# Mutating a minibinder against a flatworm guanylate kinase

The target was guanylate kinase from Macrostomum lignano, possibly just one domain of the protein. Its site combined helices, strands and loops, with many charged side chains around a few hydrophobic and aromatic ones. The binder was a helical protein of 85 residues.

Target sequence: ICKLQRLPISFVGIVSSSRRIAAMSASTGIRPIVFSGPSGSGKSTLIQRLMERHPGCFRFCVSHTTRQPRAGEKHGQHYWYVTEAEMLADIDAGKFIESTHFAGNRYGTSYKAVTDVINSGQIPVLDVDVQGVKSFKAAKLQPPPTYVYIKAPSMTDLEQRLRARCTDDDEKIRLRLAEAEAGNAYADQAGAYDVVIVNDNLDAAFAELDKFLADDVARALAAKASAS

Starting binder: MSLIDKLIKIMEKIMNNPPPEERRKLEKEFLKAAKELKKALEKAGKEEYAEMLKELVKIMFDEDPRERRHGQFMVIQLFMELKEQ

This is the structural model for those sequences.
């Protein structure tokens, strides 16, 4: 009798979507690159340099959001705009690798967003917080994404960088520092990230990142050449 | 140096957290060059790219830091696509 119980539809959806990513990665060797790191670490600058260095190799996944589109924003370009009810239903159906609730709105990365980039012959780039990294790991994608953590050389240096922006009051800076401390602690755990890059000197940090991803870039270039 | 290359270099400087006075100068310079690129795109018959550039530039100066970061990445992605044409 127990043999006739079916898996929940959300579990079936997760397994099926993960196999599609694995099959696409097997044919091209392309796998997602998941970036994390505290605000002020220079992560965005490093990602920008990576994209400039390798034009056409990297593409950001188009996220879902429950916030309303602004004038001129286009569905499927900036975000996939959905209602909260739609997004909660899709989360329950297992369509998201990760999702988060921020400033009154939900954001998430779907399996489809990842497969769309791989289908274009490009490396999916994701920029997520620590919870997003944990969610990606829990999805058990095969092959696993490459996980990259970017950090400042010290909490003192990070605080100096945040204060130099002149955009946050003391309370916001304390919150960002607490978040950074927790993220750094997670990054110190064995197996949390494939590489932890300390951004003391931007040129040196970029050279380290670029070298680390060289094989991923080579696979993406080979995949594009074969498709031409 | 192409107009797109100029915009990319200005963007890199803005993202490297310059002092407020330098940031304001860089943002002003970026906006001026972006208007020039938009006009060049329109003249070349690339109206979709011109409109996308206009909207993404608004987002990259958003007051919300998450939206600013999103807009910055999308603008860089757009520049990379334009360079490949």
């Amino acid at each position: 009798i127990c043999k006739l119980q079916r898996l929940p539809i959300s579990f079936v959806g997760i397994v099926s979507s993960s196999r599609r990513i694995a099959a696409m990665s097997a044919s091209t060797g392309i796998r997602p690159i998941v970036f994390s790191g505290p605000s002020g670490s220079g992560k965005s600058t490093l990602i920008q340099r990576l994209m400039e260095r390798h034009p056409g190799c990297f593409r950001f996944c188009v996220s879902h959001t429950t916030r309303q589109p602004r004038a001129g924003e286009k569905h499927g370009q900036h975000y996939w705009y959905v209602t909260e009810a739609e997004m909660l239903a899709d989360i329950d159906a297992g369509k998201f690798i990760e999702s988060t609730h921020f400033a009154g709105n939900r954001y998430g990365t779907s399996y489809k967003a990842v497969t769309d980039v791989i289908n274009s012959g490009q490396i999916p780039v994701l920029d997520v917080d620590v919870q997003g990294v944990k969610s990606f790991k829990a999805a058990k994608l095969q092959p696993p994404p490459t996980y990259v953590y970017i950090k400042a050389p010290s909490m003192t240096d990070l605080e100096q960088r945040l204060r130099a922006r002149c955009t946050d009051d003391d309370e916001k800076i304390r919150l960002r520092l607490a978040e950074a401390e927790a993220g750094n602690a997670y990054a110190d755990q064995a197996g949390a990230y494939d590489v932890v890059i300390v951004n003391d000197n931007l040129d040196a940090a970029f050279a380290e990142l670029d070298k680390f991803l060289a094989d991923d870039v080579a696979r993406a270039l080979a995949a594009k050449a074969s498709a031409s | 140096m192409s107009l797109i290359d100029k915009l990319i270099k200005i963007m890199e400087k803005i993202m490297n957290n310059p002092p407020p006075e330098e940031r304001r100068k860089l943002e002003k310079e970026f906006l001026k060059a972006a208007k020039e690129l938009k006009k060049a795109l329109e003249k070349a018959g690339k109206e979709e790219y011109a409109e996308m550039l206009k909207e993404l530039v608004k987002i990259m100066f958003d007051e919300d830091p998450r939206e600013r970061r999103h807009g910055q990445f999308m603008v860089i992605q757009l520049f990379m696509e334009l360079k490949e044409q």

Every structure and binding outcome here was predicted, with no affinity measurements behind it. A script chose the mutations, always making them on the best design so far. Mutated positions all belong to the binder.

## P65→S + E67→Q

We began in the binder's fourth helix. P65 grazed target R176, while E67 formed a salt bridge with target R67, hydrogen-bonded to Y107 and lay against R70.

Predicted binding was essentially unchanged, so we kept the starting design. S65 brushed target F102, and Q67 hydrogen-bonded to target R67, Y79 and Y107. Those bonds may have made up for the lost charge pair.

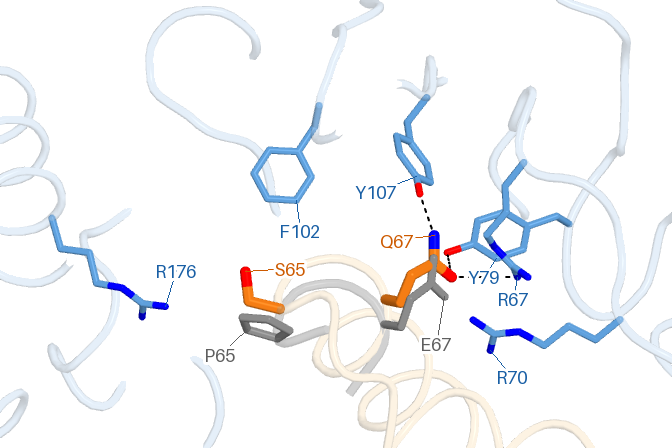
P65→S and E67→Q near target R67, Y79, F102 and Y107, with old side chains in gray, new ones in orange and target residues in blue. Each close-up shows one of several predicted models, with close polar atoms joined by dashes; a bond that most other predictions lack is treated as absent in the text.

## N17→W + I76→Q

N17, in a binder loop, rested against target R165. I76, on the fourth helix, packed against target Q48 and M51.

This variant was less likely to bind, by the model, and was dropped. It could not be placed reliably on the target, so any explanation is tentative: tryptophan may have crowded the loop, or glutamine may have spoiled a hydrophobic contact.

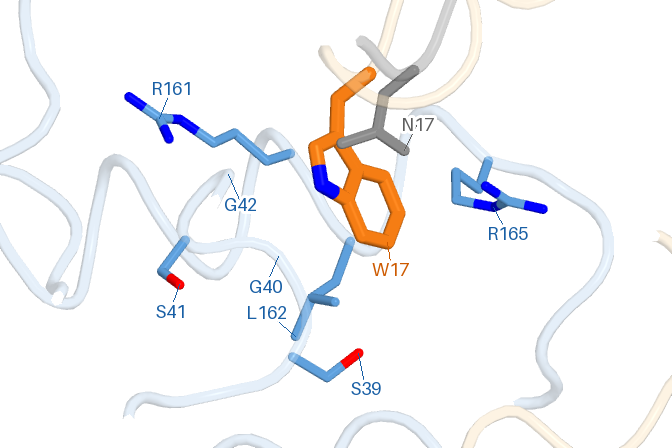
N17→W beside target G40, R161 and R165.

## M11→L + E81→D

M11, on the first helix, only skimmed target Q48. E81, on the fourth, formed a salt bridge with target R59.

Predicted binding improved, making this the best design so far. Both replacements kept their predecessors' contacts, while binder E67 gained a hydrogen bond to target Y79 and stopped packing on R70. These small shifts did not clearly explain the gain.

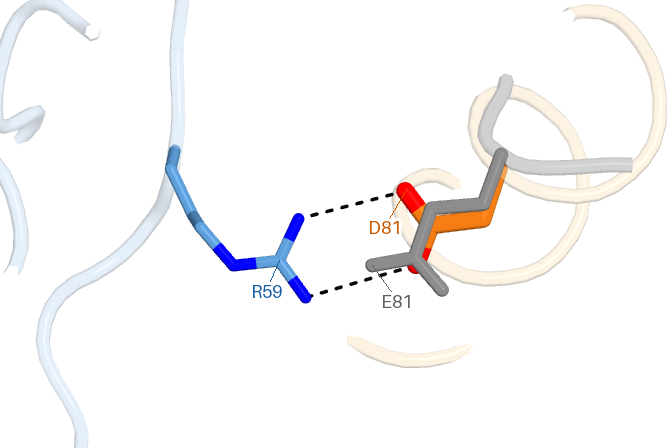
E81→D beside target R59.

## N17→D + M52→I

Binder N17 still leaned on target R165, and M52, on the third helix, lay against target Q77.

The variant scored level with the best design so far and was set aside. I52 preserved the packing, and D17 added a salt bridge to target R165. Exposed charges compete with water for their partners, which may be why the bridge brought no evident benefit.

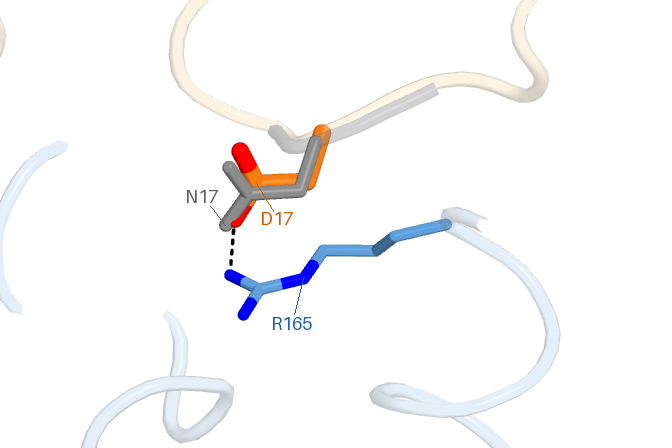
N17→D next to target R165.

## M15→N + F73→Y

M15, on the first helix, packed against target S44 and Q48. F73, on the fourth, sat among target S44, I47, F60 and D127.

The pair was expected to enhance affinity, and both were carried forward. N15 made only light side-chain contact, but Y73 retained the ring's packing and hydrogen-bonded to target D127. Tyrosine plausibly suited a hydrophobic patch with an acid at its edge, although its effect was not separated from that of N15.

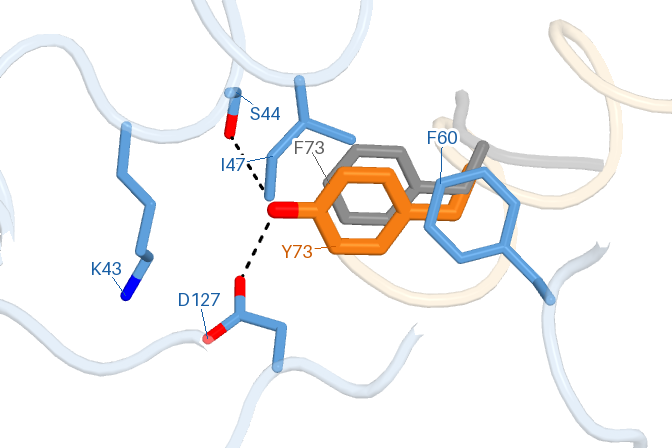
F73→Y among target S44, I47, F60 and D127.

## E48→P + E55→D

On the third helix, E48 hydrogen-bonded to target Q77, and E55 lay against target G72 and H78.

The model saw little difference in binding, and neither mutation was kept. P48 had no lasting contact, whereas D55 kept its packing and added a hydrogen bond to target H78. One polar contact may simply have replaced another.

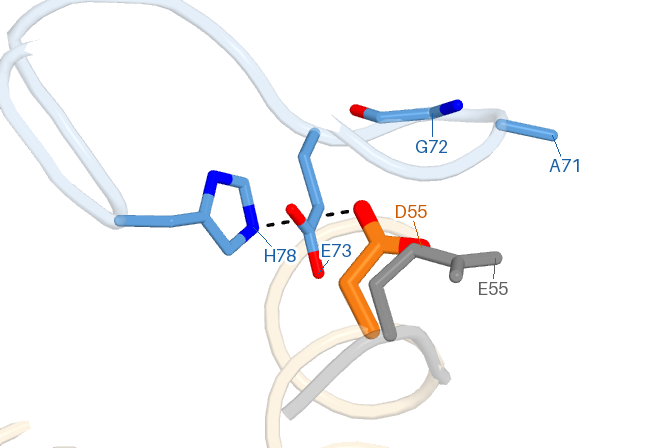
E55→D near target G72 and H78.

## R66→I + R69→K

Both arginines belonged to the binder's fourth helix. R66 lay on target F102 and Y107. R69 formed a salt bridge with target D127 but also sat near the positive K43.

This variant scored above the best design so far and replaced it. I66 packed on the same aromatic rings, a natural setting for a hydrophobic side chain. K69 kept the bridge, hydrogen-bonded to the backbone of target D127 and no longer crowded K43. Better packing, less repulsion or both could have helped.

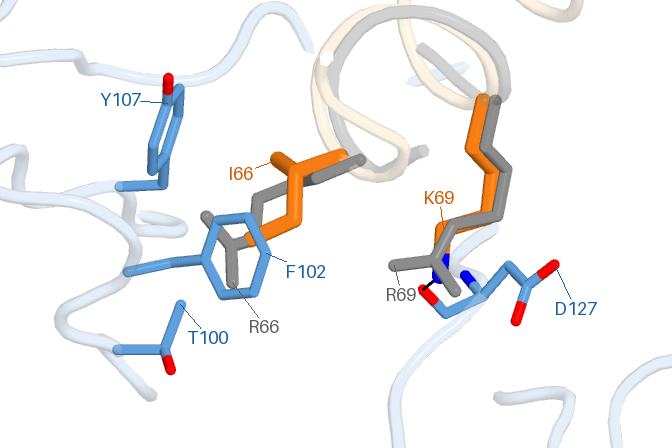
R66→I and R69→K with target F102, Y107 and D127.

## R23→S + Q72→G

R23, on the second helix, had no persistent partner on the target. Q72, on the fourth, just reached target S44.

Predicted binding stayed about the same, and the variant was not adopted. Neither new residue held a contact, so there had probably been little to lose.

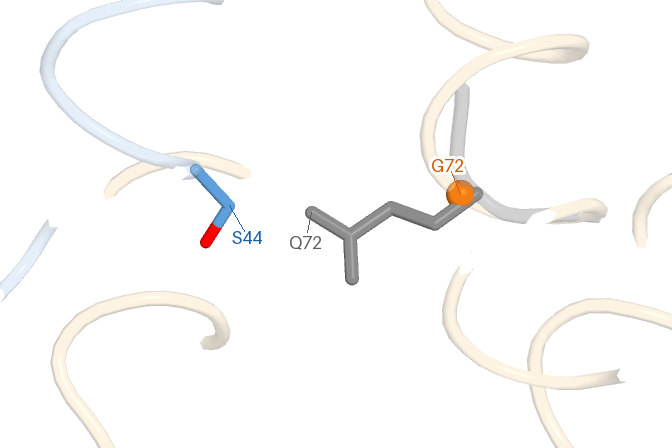
Q72→G near target S44.

## M74→G + M80→L

In the fourth helix, M74 lightly touched target F60, C61, V62 and Q77, while M80 packed on target M51 and E52.

The variant was about as likely to bind, by the model, and we left it behind. G74 lost those glancing contacts, and L80 took over the methionine's packing, suggesting that either hydrophobic side chain could serve at binder position 80.

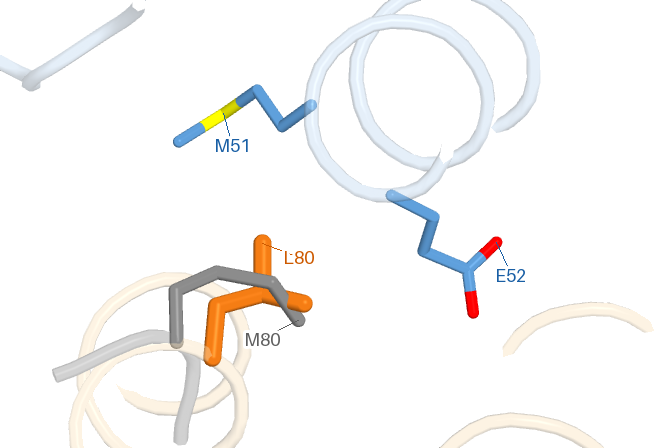
M80→L against target M51 and E52.

## P19→E + M52→Y

P19, in the binder's first loop, brushed target A164. M52 rested on target Q77.

No real change in affinity was expected, so neither was retained. E19 remained peripheral. Y52 extended its packing to target H78, but binder E48 lost its hydrogen bond to target Q77. Extra bulk here seemed to be tolerated without being useful.

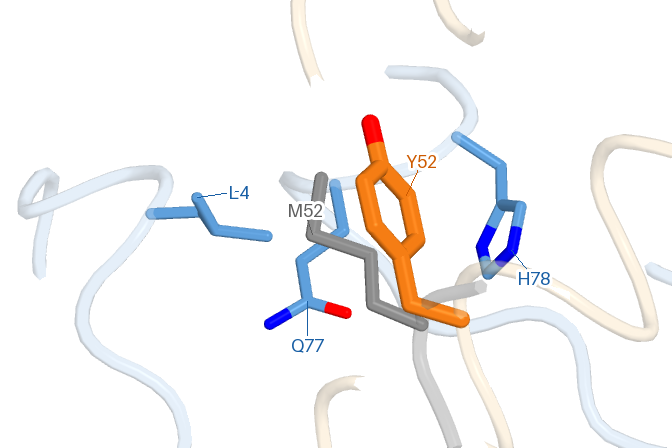
M52→Y near target Q77 and H78.

## P18→E + D81→N

The loop residue P18 grazed target A164 and R165, and D81 held the salt bridge to target R59.

This pair scored much like the best design so far, which stayed in place. E18 made the same faint contacts, while N81 lost the bridge and found no stable substitute. That charge pair was apparently dispensable.

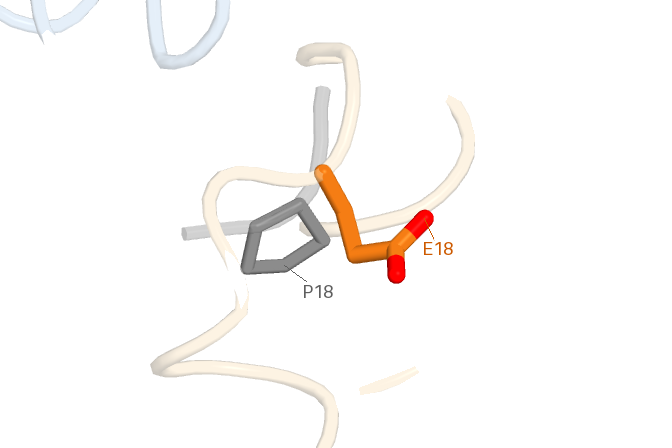
P18→E, with no target residue close enough to be drawn.

## N17→D + L56→F

By now binder N17 both packed against and hydrogen-bonded to target R165. L56, on the third helix, touched target H78.

Predicted binding was effectively unchanged, and the pair was discarded. D17 again bridged to target R165, and F56 spanned target Q77 and H78. Binder N15, E48 and E55 each lost a contact, perhaps offsetting those additions.

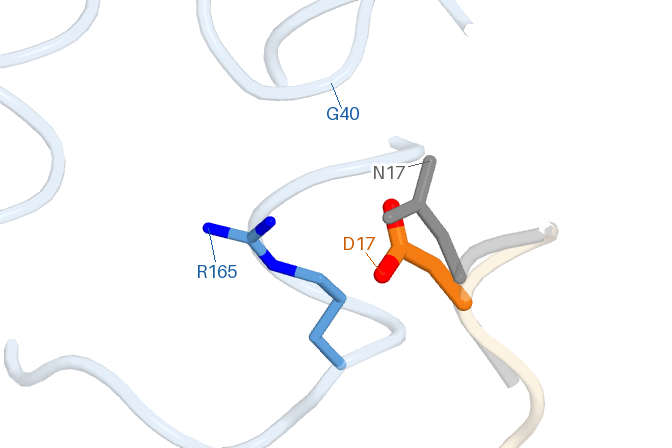
N17→D near target G40 and R165.

## I59→N + H70→I

I59, on the third helix, packed on target H78. H70, on the fourth, hydrogen-bonded to the backbone of that same residue and lay against target Y79.

These mutations were expected to reduce affinity and were rejected. N59 traded its packing for hydrogen bonds to target R70 and E73. I70 still touched target Y79, but a hydrocarbon side chain could not supply the backbone bond. Either loss might have been responsible.

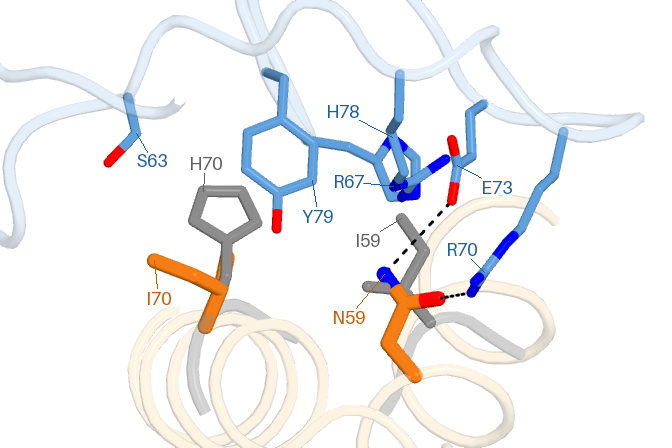
I59→N and H70→I near target R70, E73, H78 and Y79.

## E67→Y + H70→M

Binder E67 paired with target R67 and hydrogen-bonded to Y79 and Y107. One helical turn away, binder H70 engaged the target's H78 backbone and Y79 ring.

The variant scored far below the best design so far and went no further. Y67 hydrogen-bonded to target E73 and Y81 instead, and M70 packed on target F60, S63 and Y79 without the backbone bond. Since glutamine had been tolerated at binder position 67, lost charge alone seemed an unlikely cause. Disruption of the hydrogen-bond network at both positions was more plausible.

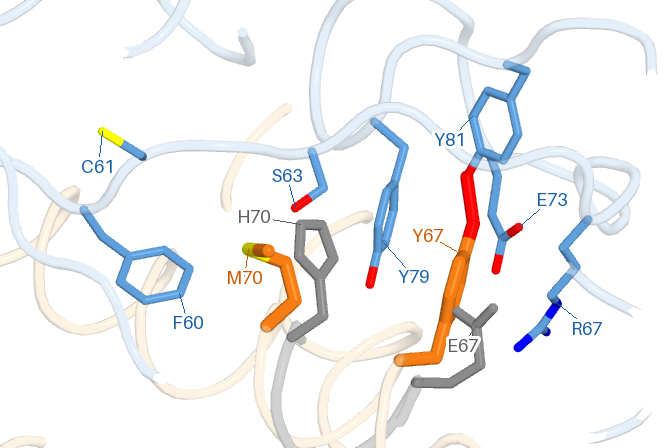
E67→Y and H70→M among target F60, R67, E73, Y79 and Y81.

## I8→L + L56→F

I8, on the first helix, packed on target E52 and had a backbone hydrogen bond with Q48. L56 lay against target H78.

By the model, this variant was more likely to bind, and it became the best design so far. L8 kept its predecessor's contacts and added packing on target Q48, F56 covered target Q77 and H78, and binder E12 reached target L202. F56 had brought no gain alongside D17, which hinted that L8 mattered, though it was never tried alone.

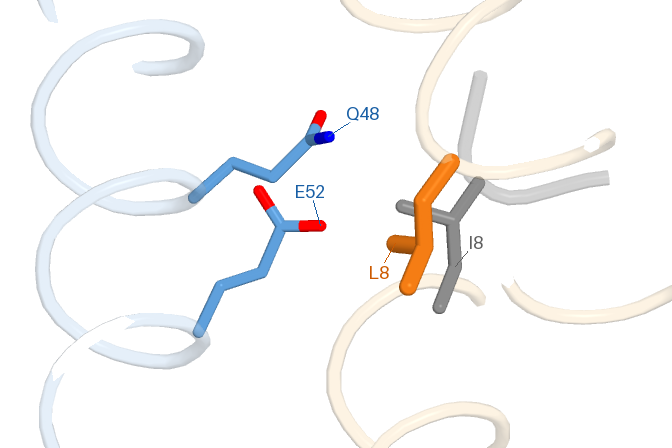
I8→L against target Q48 and E52.

## N16→V + Q77→S

The loop residue N16 skimmed target T45 and L202. Binder Q77, on the fourth helix, packed on target R59 and hydrogen-bonded to the F60 backbone.

Predicted binding was reduced, and we kept neither mutation. V16 only brushed target T45, and binder E12 and N15 lost contacts nearby. S77 grazed target M51 and F60 without forming the backbone bond. Serine was probably too short, though V16 may have shared the blame.

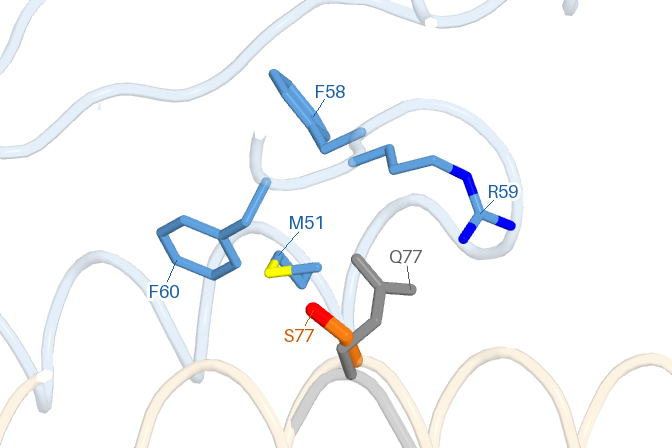
Q77→S near target M51, R59 and F60.

## M52→I + D64→N

M52 lay against target Q77, and D64, in the loop before the fourth helix, made slight contact with target F102.

The variant scored on a par with the best design so far and did not replace it. I52 added packing and a backbone hydrogen bond with target H78, while N64 packed on target F102 and hydrogen-bonded to Y107. Binder E12 and N15 again lost contacts, possibly cancelling these gains.

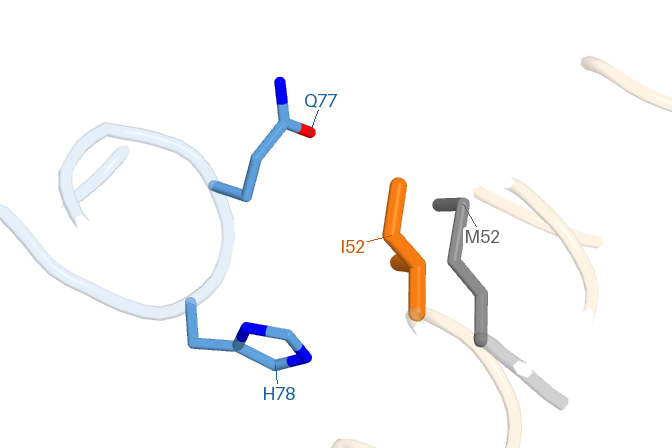
M52→I beside target Q77 and H78.

## The resulting design

The overall best carried I8→L + M11→L + M15→N + L56→F + R66→I + R69→K + F73→Y + E81→D. It scored far above the starting design, with a confidently predicted interface.

Final binder: MSLIDKLLKILEKINNNPPPEERRKLEKEFLKAAKELKKALEKAGKEEYAEMLKEFVKIMFDEDPIERKHGQYMVIQLFMDLKEQ

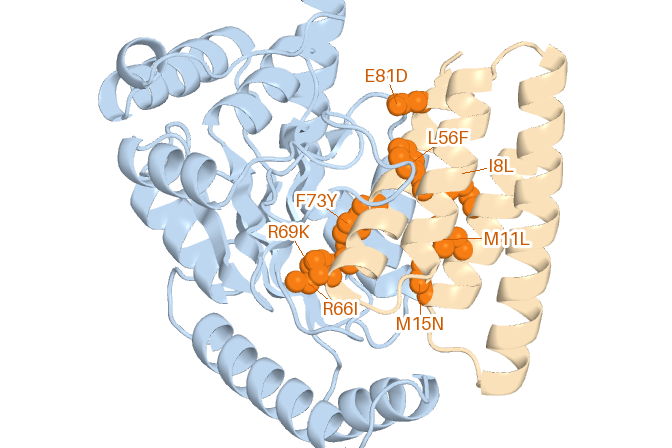
The final complex, with the target in pale blue, the binder in pale orange and side chains that differ from the start as orange spheres.

## What this target wanted

The binder's fourth helix carried most of the interface, and because mutations came in pairs, each preference remains an inference. The predictions favored tyrosine at binder position 73, packing on target I47 and F60 while bonding to D127, with lysine at 69 meeting the same acid. They also favored hydrophobic binder residues at 66 against target F102 and Y107, at 76 and 80 around target M51, and at 8 against target Q48 and E52. Binder F56 and I59 covered target H78.

The polar side chains to preserve were binder H70 and Q77, both reaching the target's backbone, and a glutamate or glutamine at 67 to engage target R67, Y79 and Y107. Salt bridges from binder positions 17 and 81 appeared optional.

The predictions argued against hydrophobic replacements for binder H70, especially with tyrosine at 67, and against shortening binder Q77. They also cautioned against bulky tryptophan at 17 and polar residues at 59 or 76. Extra contacts often brought nothing, and the favored designs kept the bonds to the target's backbone while refining the packing around them.